# Fitting a helix to a DUF5329 protein

A lysine projects from a helix of the DUF5329 domain-containing protein from Holophagaceae, offering a binder both a charged tip and a greasy stem. Our 66-residue minibinder meets this target mainly through its first helix, where every change below sits. The structures are computed rather than measured, so read each effect on binding as a prediction.

Target sequence: MIPVPLLLLVAPAPMPEAQKIEALIQAVADLQGAVFFRNGSQHAPKEAAEHLRLKWKNAGRKVKTAPEFIQYCASGSSLSGKPYEIRFRDGRTVLARDWLWTELKRMEAKP

Starting binder, our first incumbent: MNFSVTAILQMIELFMDFKHKPVTDEMKAELKRKLRGIFERNGVEATEEEFNAFYEPFLELIKESQ

Computed backbone of the complex, before any changes:
Amino acid sequence: MIPVPLLLLVAPAPMPEAQKIEALIQAVADLQGAVFFRNGSQHAPKEAAEHLRLKWKNAGRKVKTAPEFIQYCASGSSLSGKPYEIRFRDGRTVLARDWLWTELKRMEAKP
Amino acid sequence: MNFSVTAILQMIELFMDFKHKPVTDEMKAELKRKLRGIFERNGVEATEEEFNAFYEPFLELIKESQ
Repeated sequence: MIPVPLLLLVAPAPMPEAQKIEALIQAVADLQGAVFFRNGSQHAPKEAAEHLRLKWKNAGRKVKTAPEFIQYCASGSSLSGKPYEIRFRDGRTVLARDWLWTELKRMEAKP
Repeated sequence: MNFSVTAILQMIELFMDFKHKPVTDEMKAELKRKLRGIFERNGVEATEEEFNAFYEPFLELIKESQ
């Protein structure tokens, strides 16, 4: 019996920044039982991810790295300045920028 | 008209804020006022004709998103 091939772990070079940004957006889209708060309104994770992707694709040369994406696209409303928040099923609420930074650190620490 | 990245991101936020609102005269007035505010804050000079030429397709995109 041939085991399912393990995902290739021999790409030790840092992920291209665009791949990190895609992974962060996908991590938002994949949140289970959570809601994304924007300007005091609740949004489904997939809608929030769509919004972040639209901001990223229109940020031009201002956003080239995952830290820049978090800072300029995913931290808060470009119009009101209010920070984005994620509320989890257990009621815990965090700043989206802090959650995404933690996800980025985890992603970059993986061999 | 060329918009800065800042103005573009503000317009995207405005679009996402309004895409689920019922289209009423009050909603249209609020949208127009906020879009003018974005032009003003970002130093975008436009005649009333130029502004409306941008505003009308912007509103239509919102209607189509519903």

## 1. p.Glu13Asp

Q: Binder Glu13 forms salt bridges with target Arg38 and Lys55 and hydrogen bonds with Tyr84 and the Ser78 backbone. What does a shorter acid do?

A: It is predicted to strengthen binding and joins the incumbent. Asp13 gives up the Arg38 bridge but adds hydrogen bonds to target His51 and the Ser78 side chain. The shorter reach probably fits this polar pocket better.

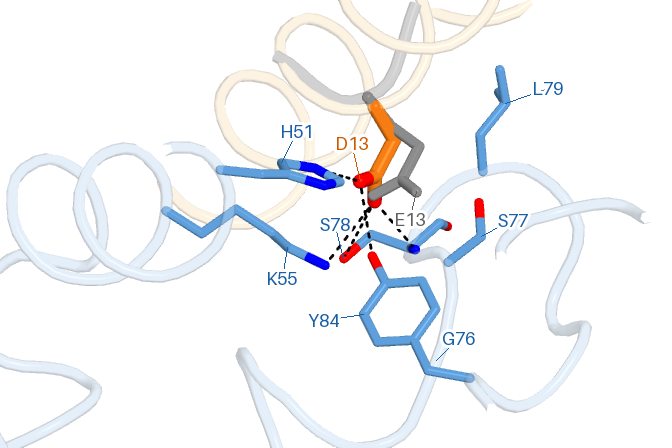
p.Glu13Asp, old side chain gray and new orange, with target residues including His51, Lys55 and Tyr84 in blue. Each close-up shows one of several predicted models, with close polar atoms joined by dashes; the discussion ignores those that don't recur across predictions.

## 2. p.Ile8Tyr

Q: Binder Ile8 rests against target Asn58. How does tyrosine compare?

A: It is expected to hurt, and Ile8 stays. No reliable bound arrangement emerges, so excess bulk is only a guess.

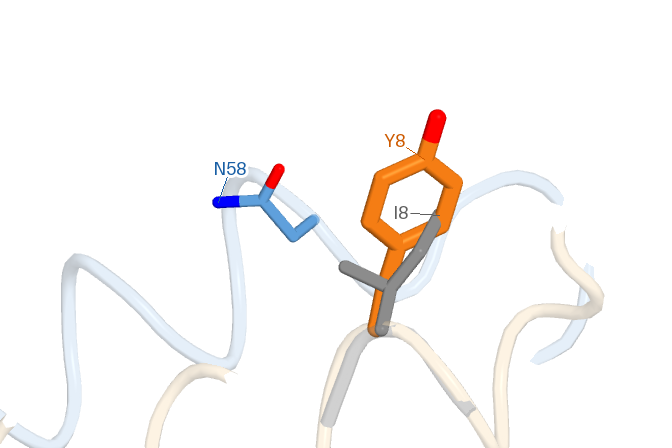
p.Ile8Tyr beside target Asn58.

## 3. p.Met16Tyr

Q: Binder Met16 leans on target His51, and its backbone hydrogen-bonds to Arg38. What happens with an aromatic ring?

A: The variant is predicted to bind far more tightly and becomes the incumbent. Tyr16 keeps those contacts and reaches target Glu47, against which binder Lys19 and His20 also settle. The broad ring plausibly seats this end of the helix.

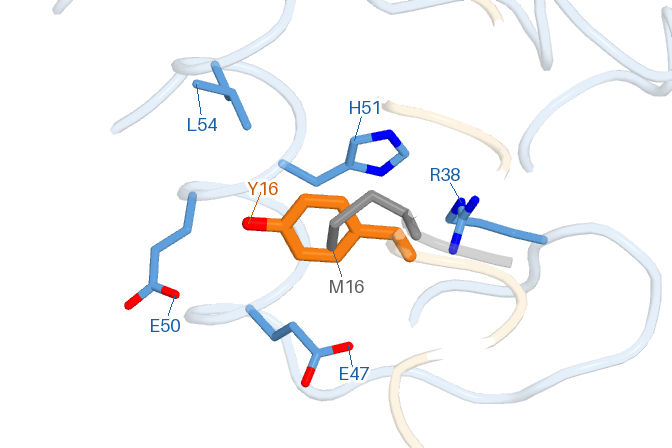
p.Met16Tyr with target Arg38, Glu47 and His51.

## 4. p.Leu14Val

Q: Binder Leu14 meets Leu79 in a target loop. How does valine fare?

A: It is predicted to weaken binding, so Leu14 remains. Valine only grazes Leu79, probably leaving more greasy surface exposed.

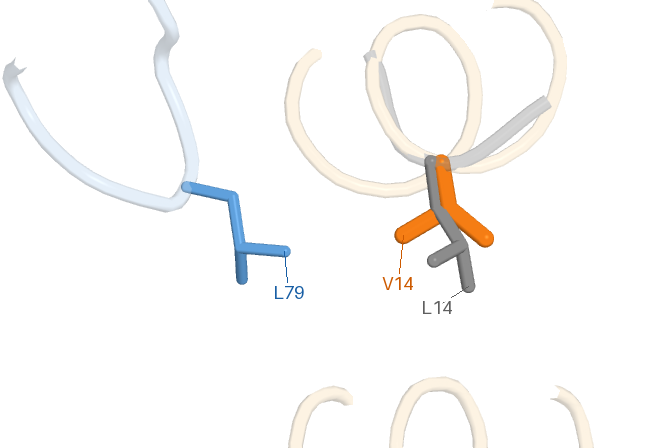
p.Leu14Val beside target Leu79.

## 5. p.Lys19Gln

Q: Binder Lys19 lies against target Glu47. What if it becomes neutral glutamine?

A: The change is predicted to destabilize the complex greatly and is dropped. Gln19 hardly reaches Glu47, and binder Tyr16 loses that contact too. Lost charge attraction may outweigh new backbone hydrogen bonds to target Ser78.

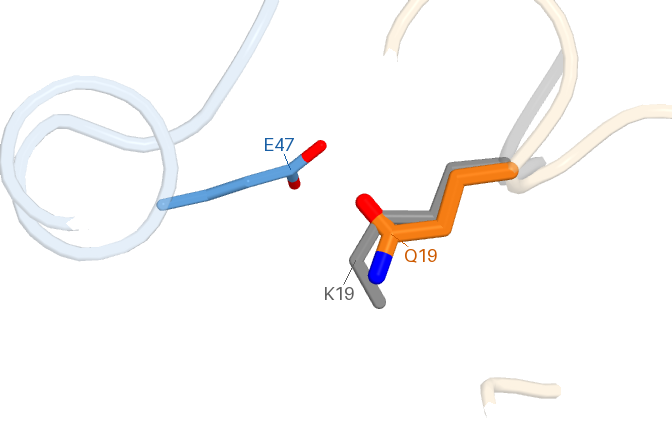
p.Lys19Gln beside target Glu47.

## 6. p.Tyr16Thr

Q: Binder Tyr16 spans target Glu47 and His51. What does threonine do here?

A: It is predicted to impair binding severely, so Tyr16 stays. Thr16 hydrogen-bonds to His51, but binder positions 16, 19 and 20 all stop pressing against Glu47, suggesting that the ring's reach matters.

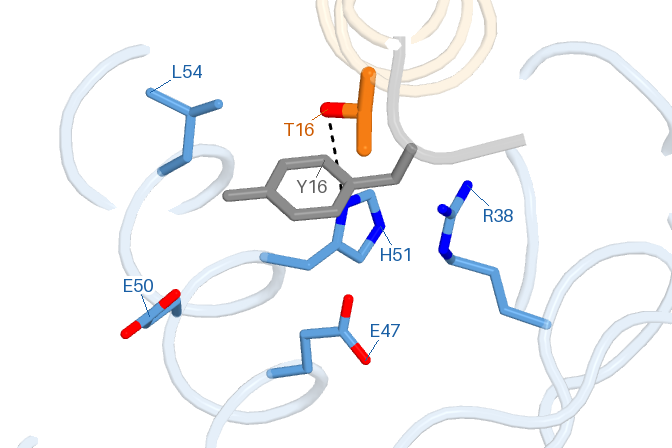
p.Tyr16Thr with target Glu47, His51 and Leu54.

## 7. p.Ile12Trp

Q: Binder Ile12 nestles among Leu54, Lys55 and Asn58 on the target helix. What about tryptophan?

A: This is expected to hurt badly, and the incumbent stands. The binder cannot be placed with confidence, perhaps because the large ring forces the helices apart.

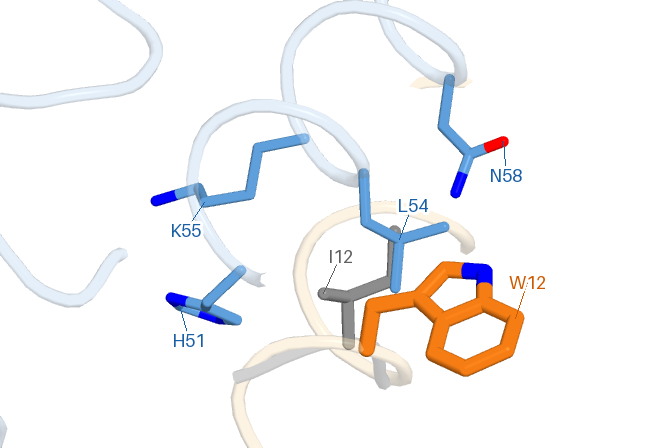
p.Ile12Trp with target Leu54, Lys55 and Asn58.

## 8. p.Asp13Asn

Q: Binder Asp13 pairs with target Lys55 and hydrogen-bonds to His51 and Tyr84. How does the matching amide compare?

A: The variant is predicted to bind much more weakly, so Asp13 remains. Its docking is uncertain, but asparagine's similar size points to lost charge as the cause.

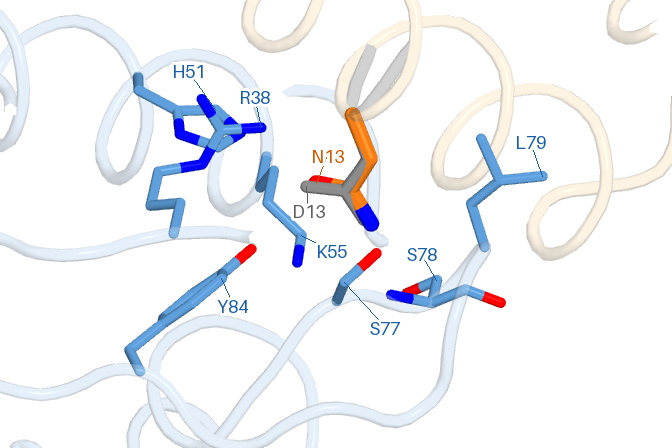
p.Asp13Asn laid onto the incumbent's pose, with target His51, Lys55 and Tyr84.

## 9. p.Ile8Val

Q: Binder Ile8 contacts target Asn58. What follows from trimming it to valine?

A: Predicted binding is about the same, and Ile8 is kept. Valine still reaches Asn58, so the extra carbon seems dispensable.

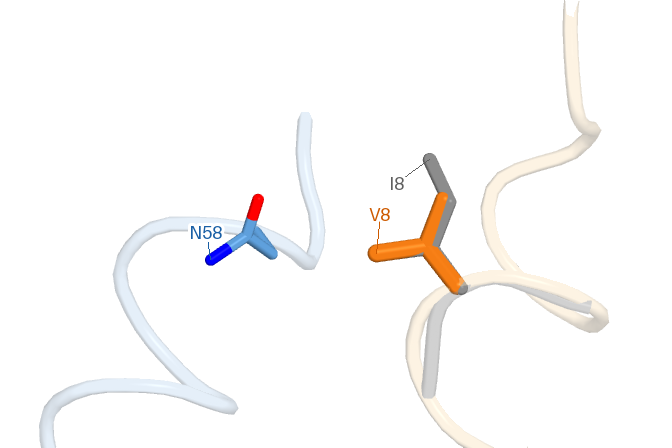
p.Ile8Val beside target Asn58.

## 10. p.Leu9Ala

Q: Binder Leu9 presses on target Lys55 and Asn58. What does alanine do?

A: It is predicted to improve binding and is carried forward. Ala9 only brushes the target, while binder Val5 gains a backbone hydrogen bond to target Asn58 and binder Tyr16 reaches target Leu54. Other contacts lapse, including Tyr16's bond to target Arg38, but the helix may settle more comfortably overall.

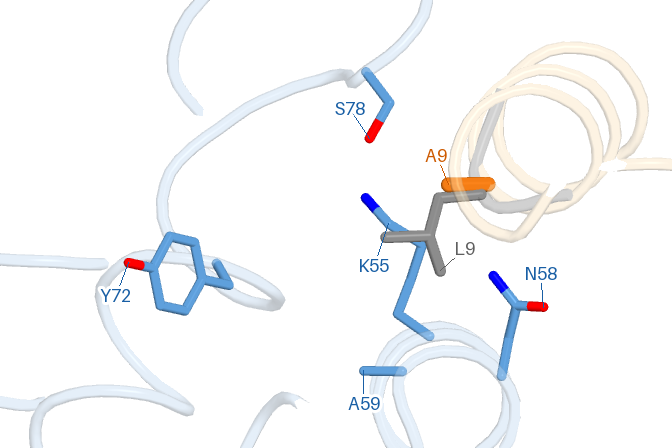
p.Leu9Ala with target Lys55, Asn58 and Ser78.

## 11. p.Asp13Gln

Q: Binder Asp13 now bridges both Arg38 and Lys55 of the target. How does a longer amide fare?

A: Glutamine is predicted to weaken binding sharply and is set aside. No dependable complex emerges, plausibly because a neutral group cannot replace those salt bridges.

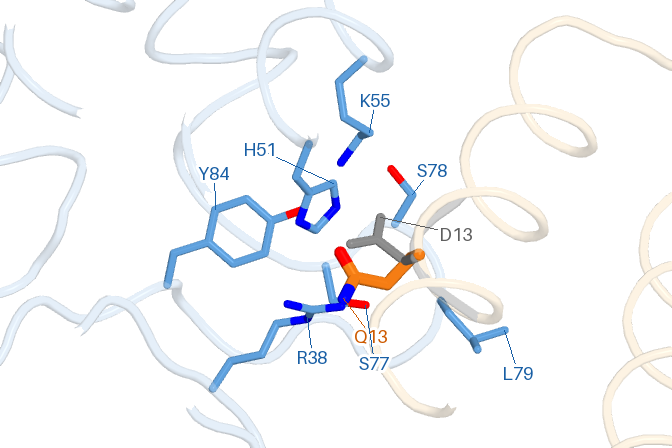
p.Asp13Gln laid onto the incumbent's pose, with target Arg38 and Lys55.

## 12. p.Asp13Ala

Q: Besides its salt bridges, binder Asp13 hydrogen-bonds to target His51, Ser78 and Tyr84. What about alanine?

A: It is predicted to destabilize the complex severely, and Asp13 stays. The binding geometry is unresolved, but a methyl group would presumably leave these polar partners unsatisfied.

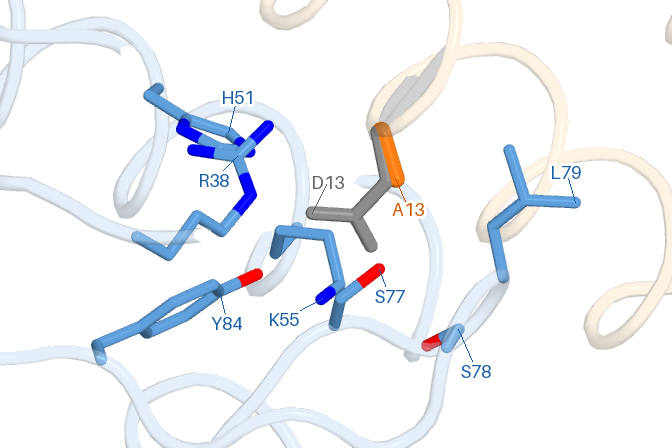
p.Asp13Ala laid onto the incumbent's pose, with target His51, Ser78 and Tyr84.

## 13. p.Ala9His

Q: Binder Ala9 skims target Lys55, Asn58 and Ser78. What happens with histidine?

A: Binding is expected to change little, so Ala9 remains. His9 hydrogen-bonds to the target's Lys55 backbone and touches its Ala59, but binder Val5 leaves target Asn58 and binder Tyr16 leaves target Leu54. Gains and losses apparently cancel.

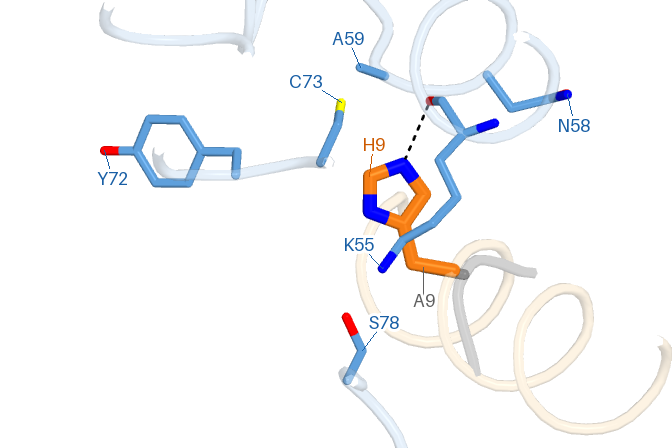
p.Ala9His with target Lys55, Asn58 and Ala59.

## 14. p.Gln10Asn

Q: Binder Gln10 lies along target Ser78 and Leu79, hydrogen-bonding to the serine's backbone. What does shortening it do?

A: It is predicted to impair binding greatly, and Gln10 is retained. Asn10 keeps Leu79 and the binder gains hydrogen bonds to Ser78, so the contacts do not explain this result.

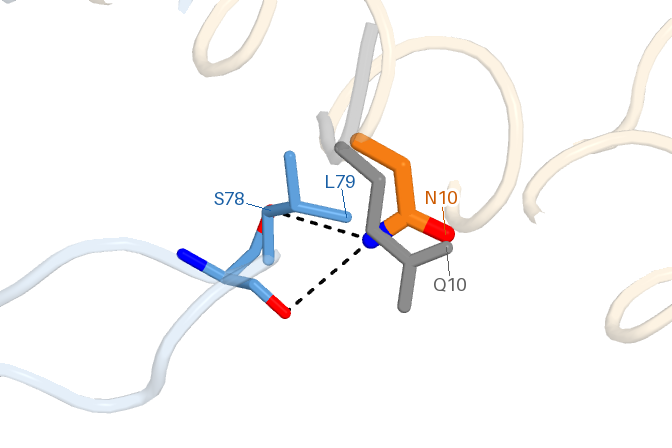
p.Gln10Asn with target Ser78 and Leu79.

## 15. p.Ile12Leu

Q: Binder Ile12 touches target Leu54, Lys55 and Asn58. How does its isomer compare?

A: Predicted binding holds roughly level, and the incumbent stands. Leu12 keeps Leu54 and Lys55, which seems sufficient, although contact with Asn58 and polar links to target His51 and Arg38 are lost.

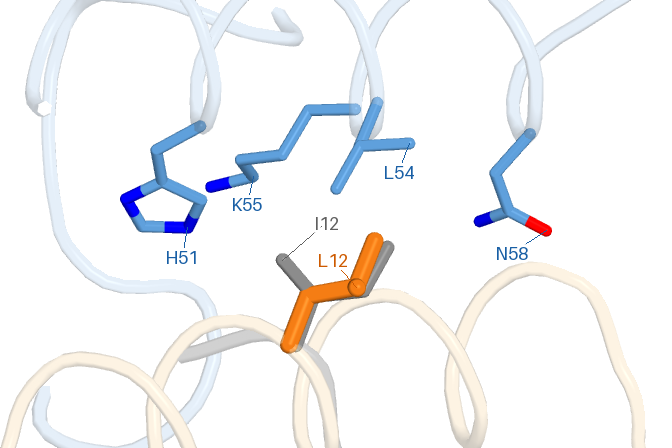
p.Ile12Leu with target Leu54, Lys55 and Asn58.

## 16. p.Lys19Arg

Q: Binder Lys19 now forms a salt bridge with target Glu47. What about arginine?

A: The variant is predicted to bind more weakly, so Lys19 stays. Arg19 bridges both target Glu47 and Glu50, leaving the decline unexplained by contacts.

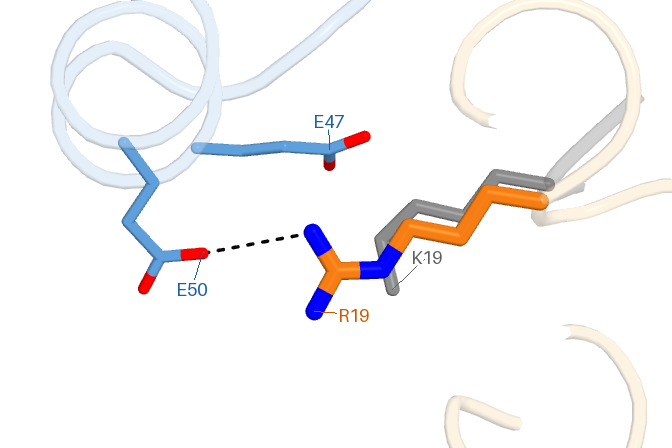
p.Lys19Arg with target Glu47 and Glu50.

## 17. p.Asp13Pro

Q: Binder Asp13 links target Arg38, His51, Lys55 and Tyr84. What does proline do?

A: It is expected to hurt greatly and is not kept. No trustworthy placement results. Proline removes the charge and, lacking a backbone amide hydrogen, may also distort the helix.

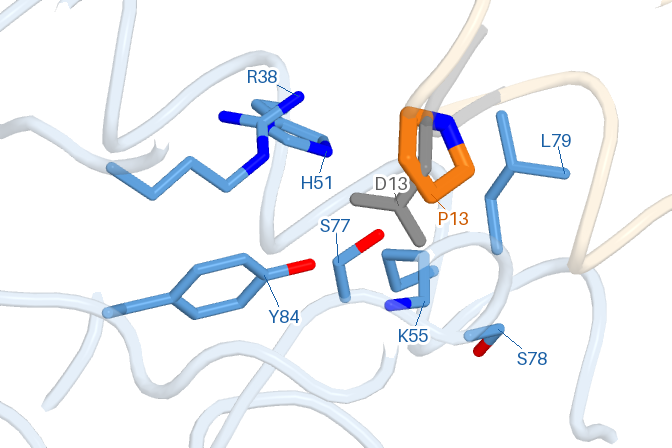
p.Asp13Pro laid onto the incumbent's pose, with target Arg38, His51, Lys55 and Tyr84.

## What this target wants

The best design combines p.Leu9Ala, p.Glu13Asp and p.Met16Tyr, and is predicted to bind far more tightly than the start, with a confidently modelled interface.

Final binder: MNFSVTAIAQMIDLFYDFKHKPVTDEMKAELKRKLRGIFERNGVEATEEEFNAFYEPFLELIKESQ

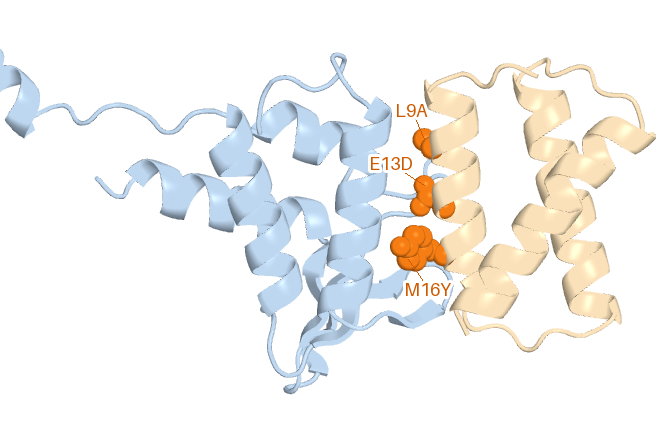
The final complex, target pale blue and binder pale orange, with side chains that differ from the start as orange spheres.

The predictions favor a short acid at binder position 13, among target Arg38, His51, Lys55 and Tyr84. They also favor tyrosine at 16, stretching across target His43, Glu47, His51 and Leu54, and lysine at 19 to pair with Glu47. Against the target's Ser78 and Leu79 loop, they prefer binder Gln10 and Leu14.

Binder positions 8 and 12 suit modest aliphatic side chains, while at 9 alanine beats leucine and histidine does about as well as alanine. The predictions disfavor large aromatics at 8 or 12, neutral residues at 13, shorter side chains at 10, 14 or 16, and glutamine or arginine at 19. Extra hydrogen bonds or salt bridges alone do not ensure tighter predicted binding.